Student: The target is the peptidase S9 prolyl oligopeptidase catalytic domain-containing protein from Bacteroidales, possibly just one domain of it.

Target sequence: MGSSAGGHLAATLSTHHTIQNRPAFQILLYPVISMDTTITHLGSYHQLLGAHPSKALVNLYSNELQVNTQTPPTFITLCHDDKTVSPENSIRYYQALLQNNISAEMHIYPKGGHGFAFNENFKYINPLLTSLKYWLSNTLKNL

Starting minibinder sequence: MISINEDGEVLYEVTDKDGRTFYFVQDEDVAYMSDEDGNLLGEVEAVDIDTIEERAAFLERLLQ

Backbone model:
């Protein structure tokens, strides 16, 4: 099970950072975002929050609820068929970014499951790398 | 490319196609990216069972 809350951690840091430590961008690959038990990754939920977290704690660590105007530009990618982390995590986060006028780019591929970015046999690896390289290059240029 | 700093953190560096070097500090599923002067630029996260070598290879490809 390991450290399964990684995507959630990056999104949490971006929504709760101070101005001095604010990252200028975030790249989220098939992230866990919400602690809503209907869509969360339960392993990450239990590791982060324990067995019986308060509703307030669940809301605090549901990063789609914590996006604000200081949240950095964000690139998100995921596959429709991810059975490990529900695509709803990314979709809700993207909606929150949109509502807060945060620069957001999201790519959803039809097939590839979870962990596809590290698999060179991923059918859409070339379109993914093309879009991500372009996004990162532009993002770094504007810093 | 892969090393461990004085605090025990896994560190790796990647040089982009233009010869600029970026530093990555790995903390669980997040790689924090810095420039040559140590300025924090951003973060890359994947929730998964990947190895540090797989992450470093991906970031090398991303910056080429």
């Amino acid at each position: 099970m390991g450290s399964s809350a990684g995507g959630h951690l990056a999104a949490t840091l971006s929504t709760h950072h101070t101005i001095q430590n604010r990252p200028a961008f975030q790249i989220l690959l098939y992230p866990v975002i919400s602690m809503d038990t209907t869509i969360t990754h339960l392993g990450s939920y239990h590791q982060l929050l324990g067995a019986h977290p308060s509703k307030a704690l669940v809301n605090l660590y549901s990063n789609e609820l914590q996006v604000n105007t200081q949240t950095p530009p964000t690139f998100i990618t995921l596959c429709h068929d991810d059975k490990t982390v529900s695509p709803e995590n990314s979709i809700r986060y993207y909606q929150a970014l949109l509502q807060n006028n945060i620069s957001a780019e999201m790519h959803i591929y039809p097939k590839g499951g979870h962990g596809f970015a590290f698999n060179e046999n991923f059918k859409y690896i070339n379109p993914l790398l093309t879009s991500l390289k372009y996004w990162l290059s532009n993002t770094l240029k504007n810093l | 490319m892969i090393s461990i700093n004085e605090d025990g953190e896994v560190l790796y560096e990647v040089t982009d196609k233009d010869g600029r070097t970026f530093y990555f500090v790995q903390d669980e599923d997040v790689a924090y990216m810095s420039d040559e002067d140590g300025n924090l630029l951003g973060e890359v996260e994947a929730v998964d069972i990947d190895t540090i070598e797989e992450r470093a290879a991906f970031l090398e490809r991303l910056l080429q």

Tutor: All structures and outcomes here come from comparing computed models, not from measurements.

Student: The binder's Gln64, at the end of its chain, only grazes the target's Lys133. How would you characterise binding after Q64N?

Tutor: It is predicted to be impaired. Asn64 still grazes Lys133. Elsewhere, the binder's Val47 loses its hydrogen bond to the target's His114, and the binder's Asp50 and Arg55 leave the target's Phe118, though Ile49 reaches it. Those losses may matter, but their link to this swap is unclear.

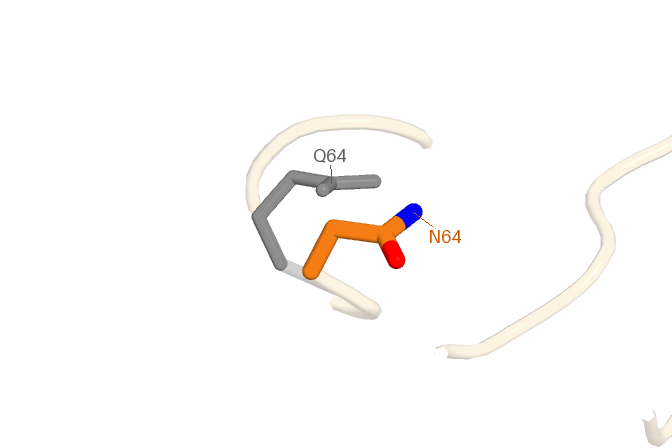
Q64N, with no target residue near enough to draw; close-ups show the old side chain in gray, the new in orange and target residues in blue. The close-ups each come from a single predicted structure, whose polar contacts are dashed; the text counts only contacts that most of the models share.

Student: The binder's Glu28 touches the target's Ser3. Its Leu41 forms backbone hydrogen bonds with Ala24 and Phe25 and touches Leu143, while its Val47 meets Ser4, Gly7, Val32 and His114. What do E28I, L41F and V47A together do to the interaction?

Tutor: They are predicted to loosen it greatly, and the mutant cannot be placed reliably on the target. Three contact sites change at once, so no single swap can be blamed.

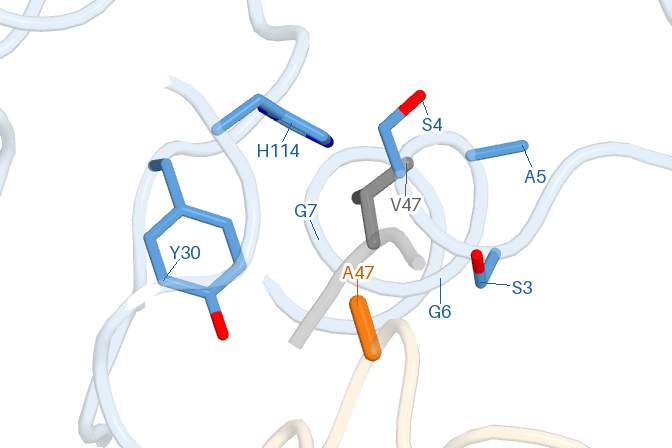
V47A, with target residues including Ser4, Gly7 and His114.

Student: The binder's Glu43 lies in a strand, against the target's Pro23 and Gln26, and pairs its backbone with Phe25 and Ile27. Does E43N render the binder less effective?

Tutor: Yes, less effective in the model. Of those contacts, Asn43 keeps only the Ile27 bond, and the binder also gives up contacts with the target's His114 and Phe118, despite gains at Phe25 and Leu140. Asparagine is a poor strand former, which may unsettle the pairing.

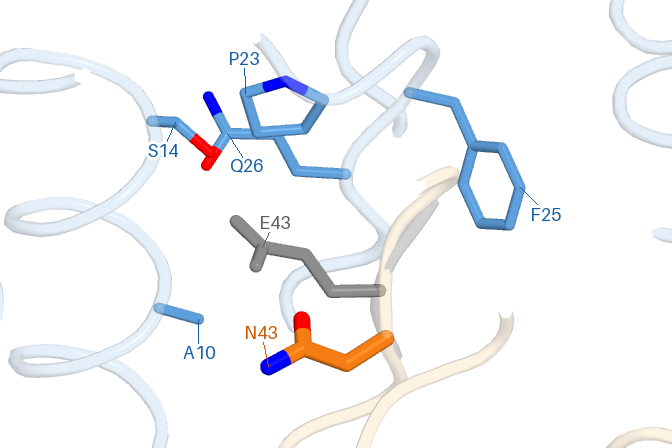
E43N, with target residues including Pro23, Phe25 and Gln26.

Student: Arg55, in the binder's helix, rests against the target's Phe118. How would binding shift with R55V?

Tutor: It is predicted to strengthen, so this mutant becomes the running best. Val55 keeps the Phe118 contact as the binder repositions, although its Val47 and Asp48 let go of the target's His114. A compact, nonpolar side chain may suit that aromatic ring better than a long, charged one.

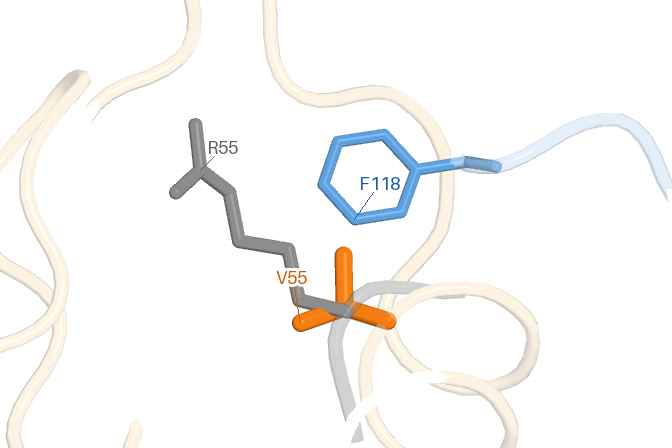
R55V, with the target's Phe118.

Student: Asp27, in a binder strand, has no lasting contact with the target. Which binds more tightly, the D27N mutant or the running best?

Tutor: The running best, by a wide predicted margin. Asn27 makes no lasting contact either, but the binder sits differently. The charge might help hold its local shape; the contacts don't settle that.

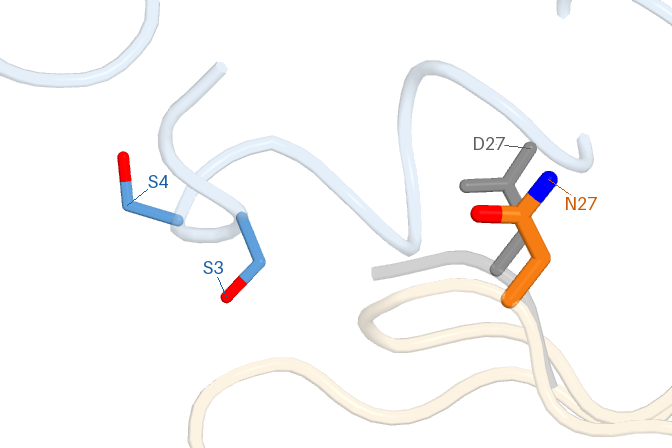
D27N, with the target's Ser3 and Ser4.

Student: The binder's Ser3 makes no regular target contact. Its Glu45 pairs with the backbone of the target's Ile27 and Leu29 and touches Leu28, and its Phe58 nestles among Ala117, Phe118, Leu129 and Leu132. Should S3N, E45F and F58V go into affinity maturation together?

Tutor: No, the predictions have them severely undermining binding. Asn3 stays off the target and Phe45 keeps the strand contacts, but Val58 reaches only Phe118. The binder shifts, and its Arg61 and Leu62 lose the target's Leu129 and Leu136, respectively. Shrinking position 58 is a plausible cause, though this mutant doesn't isolate it.

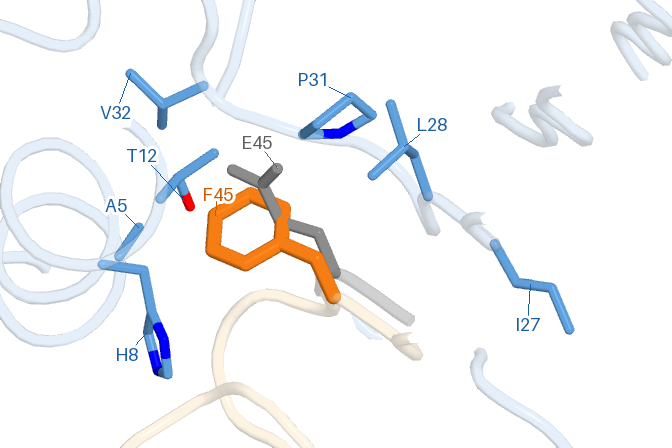
E45F, with target residues including Ile27 and Leu28.

Student: Val44, in the binder's pairing strand, lies against the target's Ile27 and Leu29. How would you characterise V44K?

Tutor: Predicted binding is badly impaired, and no dependable arrangement of the complex emerges. Lysine probably forces a charge between hydrophobic side chains, where it has little to compensate for losing water.

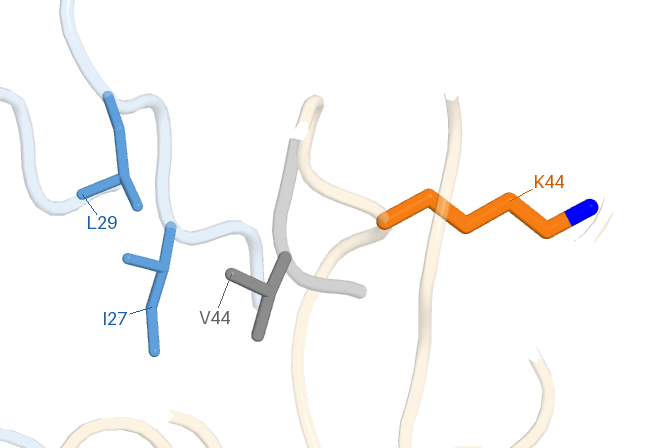
V44K laid onto the earlier design's pose, with the target's Ile27 and Leu29.

Student: Met33, in a neighbouring binder strand, touches the target's Phe25 and Leu140. What does M33L do to the interaction?

Tutor: It loosens it sharply in the model. Leu33 retains Phe25 but not Leu140, and the binder moves, picking up contacts with the target's His114 and Leu29. Methionine's flexible, unbranched chain may fit here in a way that branched leucine cannot.

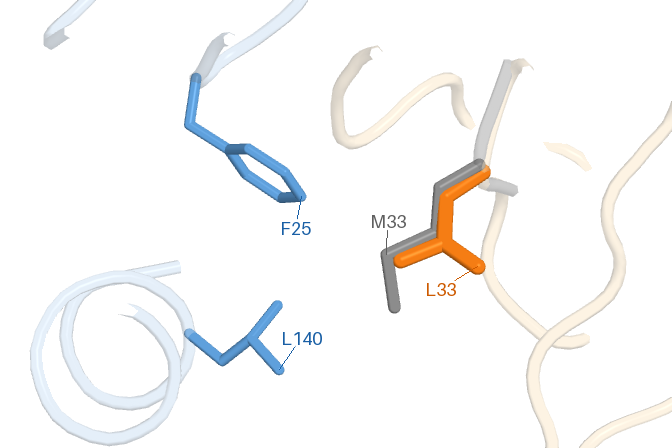
M33L, with the target's Phe25 and Leu140.

Student: Asn5, in the binder's first strand, has no persistent target contact. Does N5H make the binder less effective?

Tutor: Yes, it is expected to be far less effective. His5 doesn't engage the target either. The binder settles differently, and its Arg61 gains a hydrogen bond involving the backbone to the target's Lys133, but the contacts leave the drop unexplained.

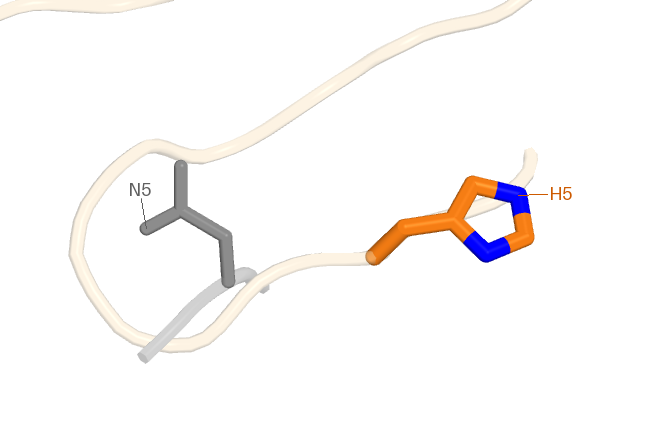
N5H, with the old binder laid onto the new pose and no target residue near enough to draw.

Student: The binder's Leu11 brushes the target's Leu9 and Ala10, its Asp37 makes no lasting contact, and its Glu54 brushes Phe118. How would binding shift with L11E, D37Y and E54L?

Tutor: It is predicted to weaken drastically, leaving the binder's placement uncertain. Glu11 might put a charge beside nonpolar target residues, or the swaps might disturb the binder's own fold. Their effects can't be separated.

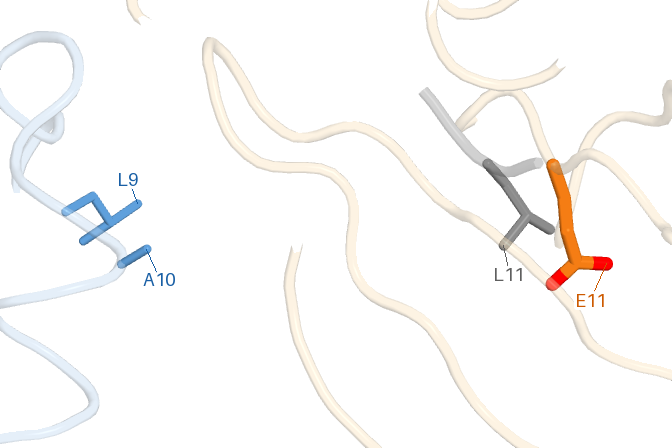
L11E, with the target's Leu9 and Ala10.

Student: In the running best, the binder's Phe58 still contacts the target's Ala117, Phe118, Leu129 and Leu132. Which binds more tightly, that design or the F58N mutant?

Tutor: The running best is predicted to bind far more tightly, and the mutant finds no convincing position on the target. The phenyl ring seems to fill a hydrophobic hollow between a target loop and helix, which small, polar asparagine cannot do. That also fits the contacts lost with valine here.

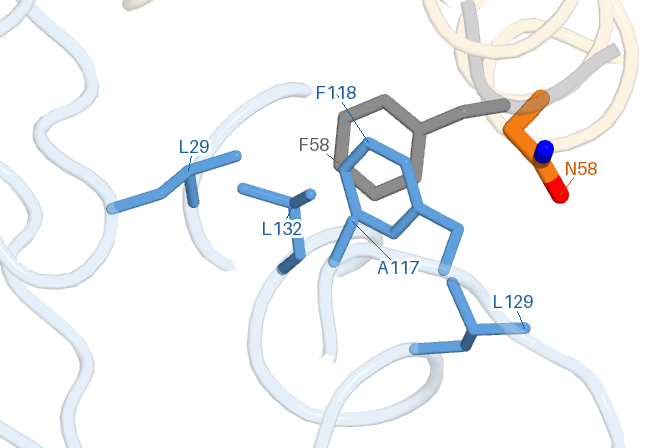
F58N, with the target's Leu29, Ala117, Phe118, Leu129 and Leu132.

Student: The binder's Ser34 and Ile52 make no regular target contact, while its Glu43 touches the target's Pro23 and Gln26 and pairs with Phe25 and Ile27. Should S34Y, E43V and I52V go into affinity maturation together?

Tutor: Yes, they boost predicted binding, and this mutant is the new running best. The binder shifts, with Val43 keeping all of Glu43's contacts and Tyr34 and Val52 staying off the target. Valine favors strands, unlike asparagine, so strand preference may matter more than charge at position 43. Still, the credit belongs to the set.

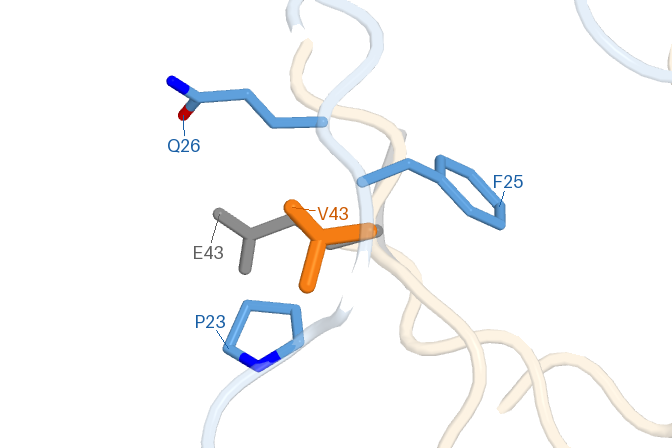
E43V, with the target's Pro23, Phe25 and Gln26.

Student: Val10, in the binder's second strand, doesn't consistently touch the target. How would you characterise V10P?

Tutor: Binding is heavily impaired in the prediction. Pro10 makes no steady contact, and the binder's Val55 loses the target's Phe118 while Ile49 gains it. Proline lacks a backbone amide hydrogen, so it may disrupt the sheet that supports the binding surface.

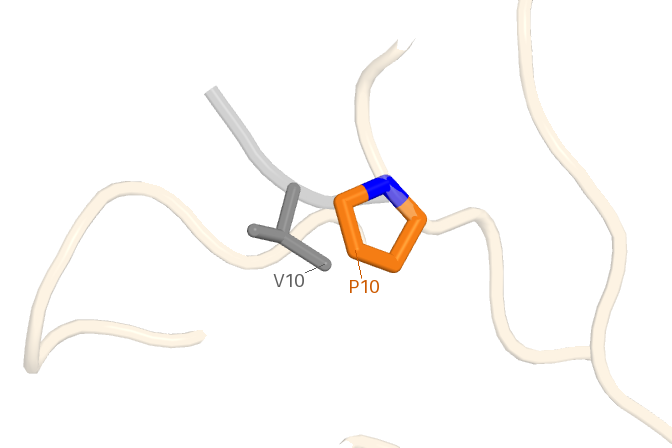
V10P, with no target residue near enough to draw.

Student: The binder's Tyr23 has no lasting target contact, its Leu41 now bonds to the backbone of the target's Ala24, and its Leu62 lies against Leu132, Lys133 and Leu136. What do Y23M, L41F and L62Y do to the interaction?

Tutor: They are expected to loosen it greatly. Met23 stays off the target, and Phe41 adds contacts with Phe25, Leu140 and Leu143, but Tyr62 merely grazes Lys133. The binder moves, also losing the target's Gln26 and its own Arg61's contact with Leu129. Tyrosine may fit poorly against the target helix, although Phe41, present in an earlier unfavorable mutant too, could share the blame.

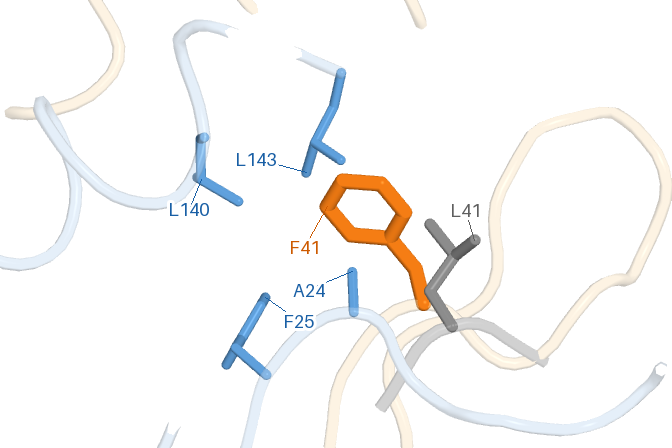
L41F, with the old binder laid onto the new pose and the target's Ala24, Phe25, Leu140 and Leu143.

Student: Thr51, in the loop just before the binder's helix, makes no steady target contact. Does T51S render the binder less effective?

Tutor: No, it is modelled as more effective, and the swap joins the running best. Ser51 has no steady contact either, so the interface offers no direct explanation. Serine may subtly change how the helix begins.

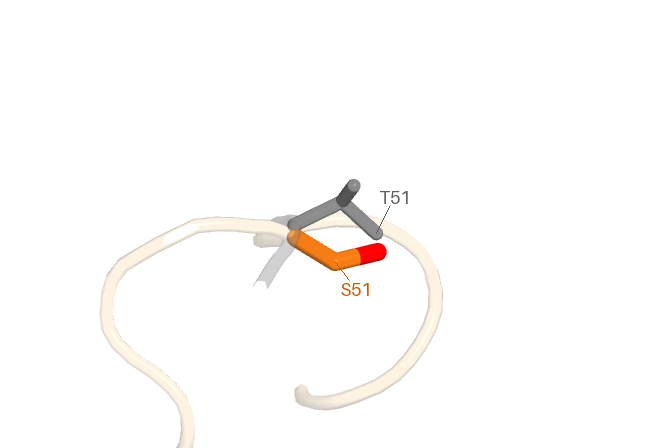
T51S, with the old binder laid onto the new pose and no target residue near enough to draw.

Student: The binder's Met33 now touches just the target's Phe25. Its Glu45 contacts Gly6, Leu9 and Leu28 and hydrogen-bonds to the backbone of Gly7, Ala10 and Ile27. Its Arg61 bonds to Asn126 and leans on Leu129. How would binding shift with M33Y, E45R and R61H?

Tutor: It is predicted to weaken severely, with no trustworthy placement of the binder. Arginine's side chain can't accept hydrogen bonds from backbone amides as glutamate's can, tyrosine may crowd Phe25, and histidine may fall short of Asn126. Any of these could contribute.

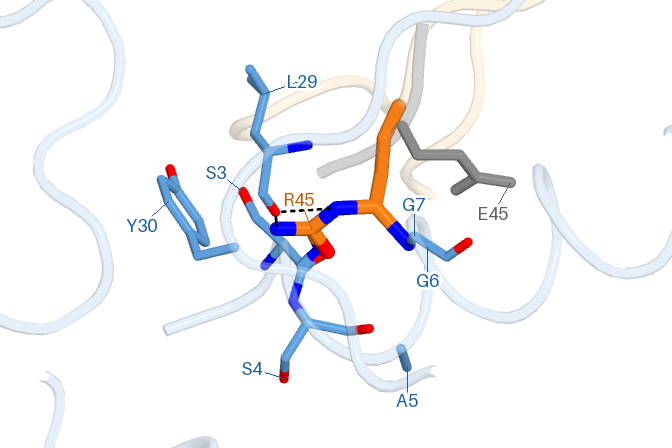
E45R, with target residues including Gly6, Gly7 and Leu29.

Student: Which design is best overall, and what does this target want from a binder?

Tutor: The best carries R55V, S34Y, E43V, I52V and T51S. Its predicted binding is far better than the starting design's, and its interface is modelled with confidence.

Final sequence: MISINEDGEVLYEVTDKDGRTFYFVQDEDVAYMYDEDGNLLGVVEAVDIDSVEEVAAFLERLLQ

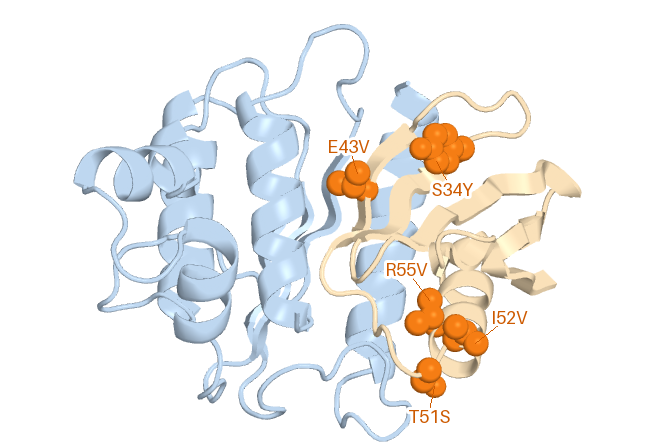
The whole final complex, with the target pale blue, the binder pale orange and side chains that differ from the start as orange spheres.

Tutor: The predictions favor a binder strand, Leu41 to Glu45, that pairs with the target's backbone from Ala24 to Ile27. That means a strand-friendly residue such as valine at 43, hydrophobic valine at 44 against the target's Ile27, and probably glutamate at 45 for the backbone of Gly7 and Ala10. Next to this strand, they favor the binder's Met33 against the target's Phe25.

On the binder's helix, they favor compact, nonpolar Val55 against the target's Phe118 and a large aromatic Phe58 between that residue and Leu129 and Leu132. The binder's Arg61 and Leu62 extend the contact along the target's helix, though neither is tested alone.

They argue against asparagine at binder positions 43 and 58, lysine at 44, leucine at 33 and proline in the supporting sheet. Positions with no steady target contact need care too, since D27N and N5H both sharply reduce predicted binding.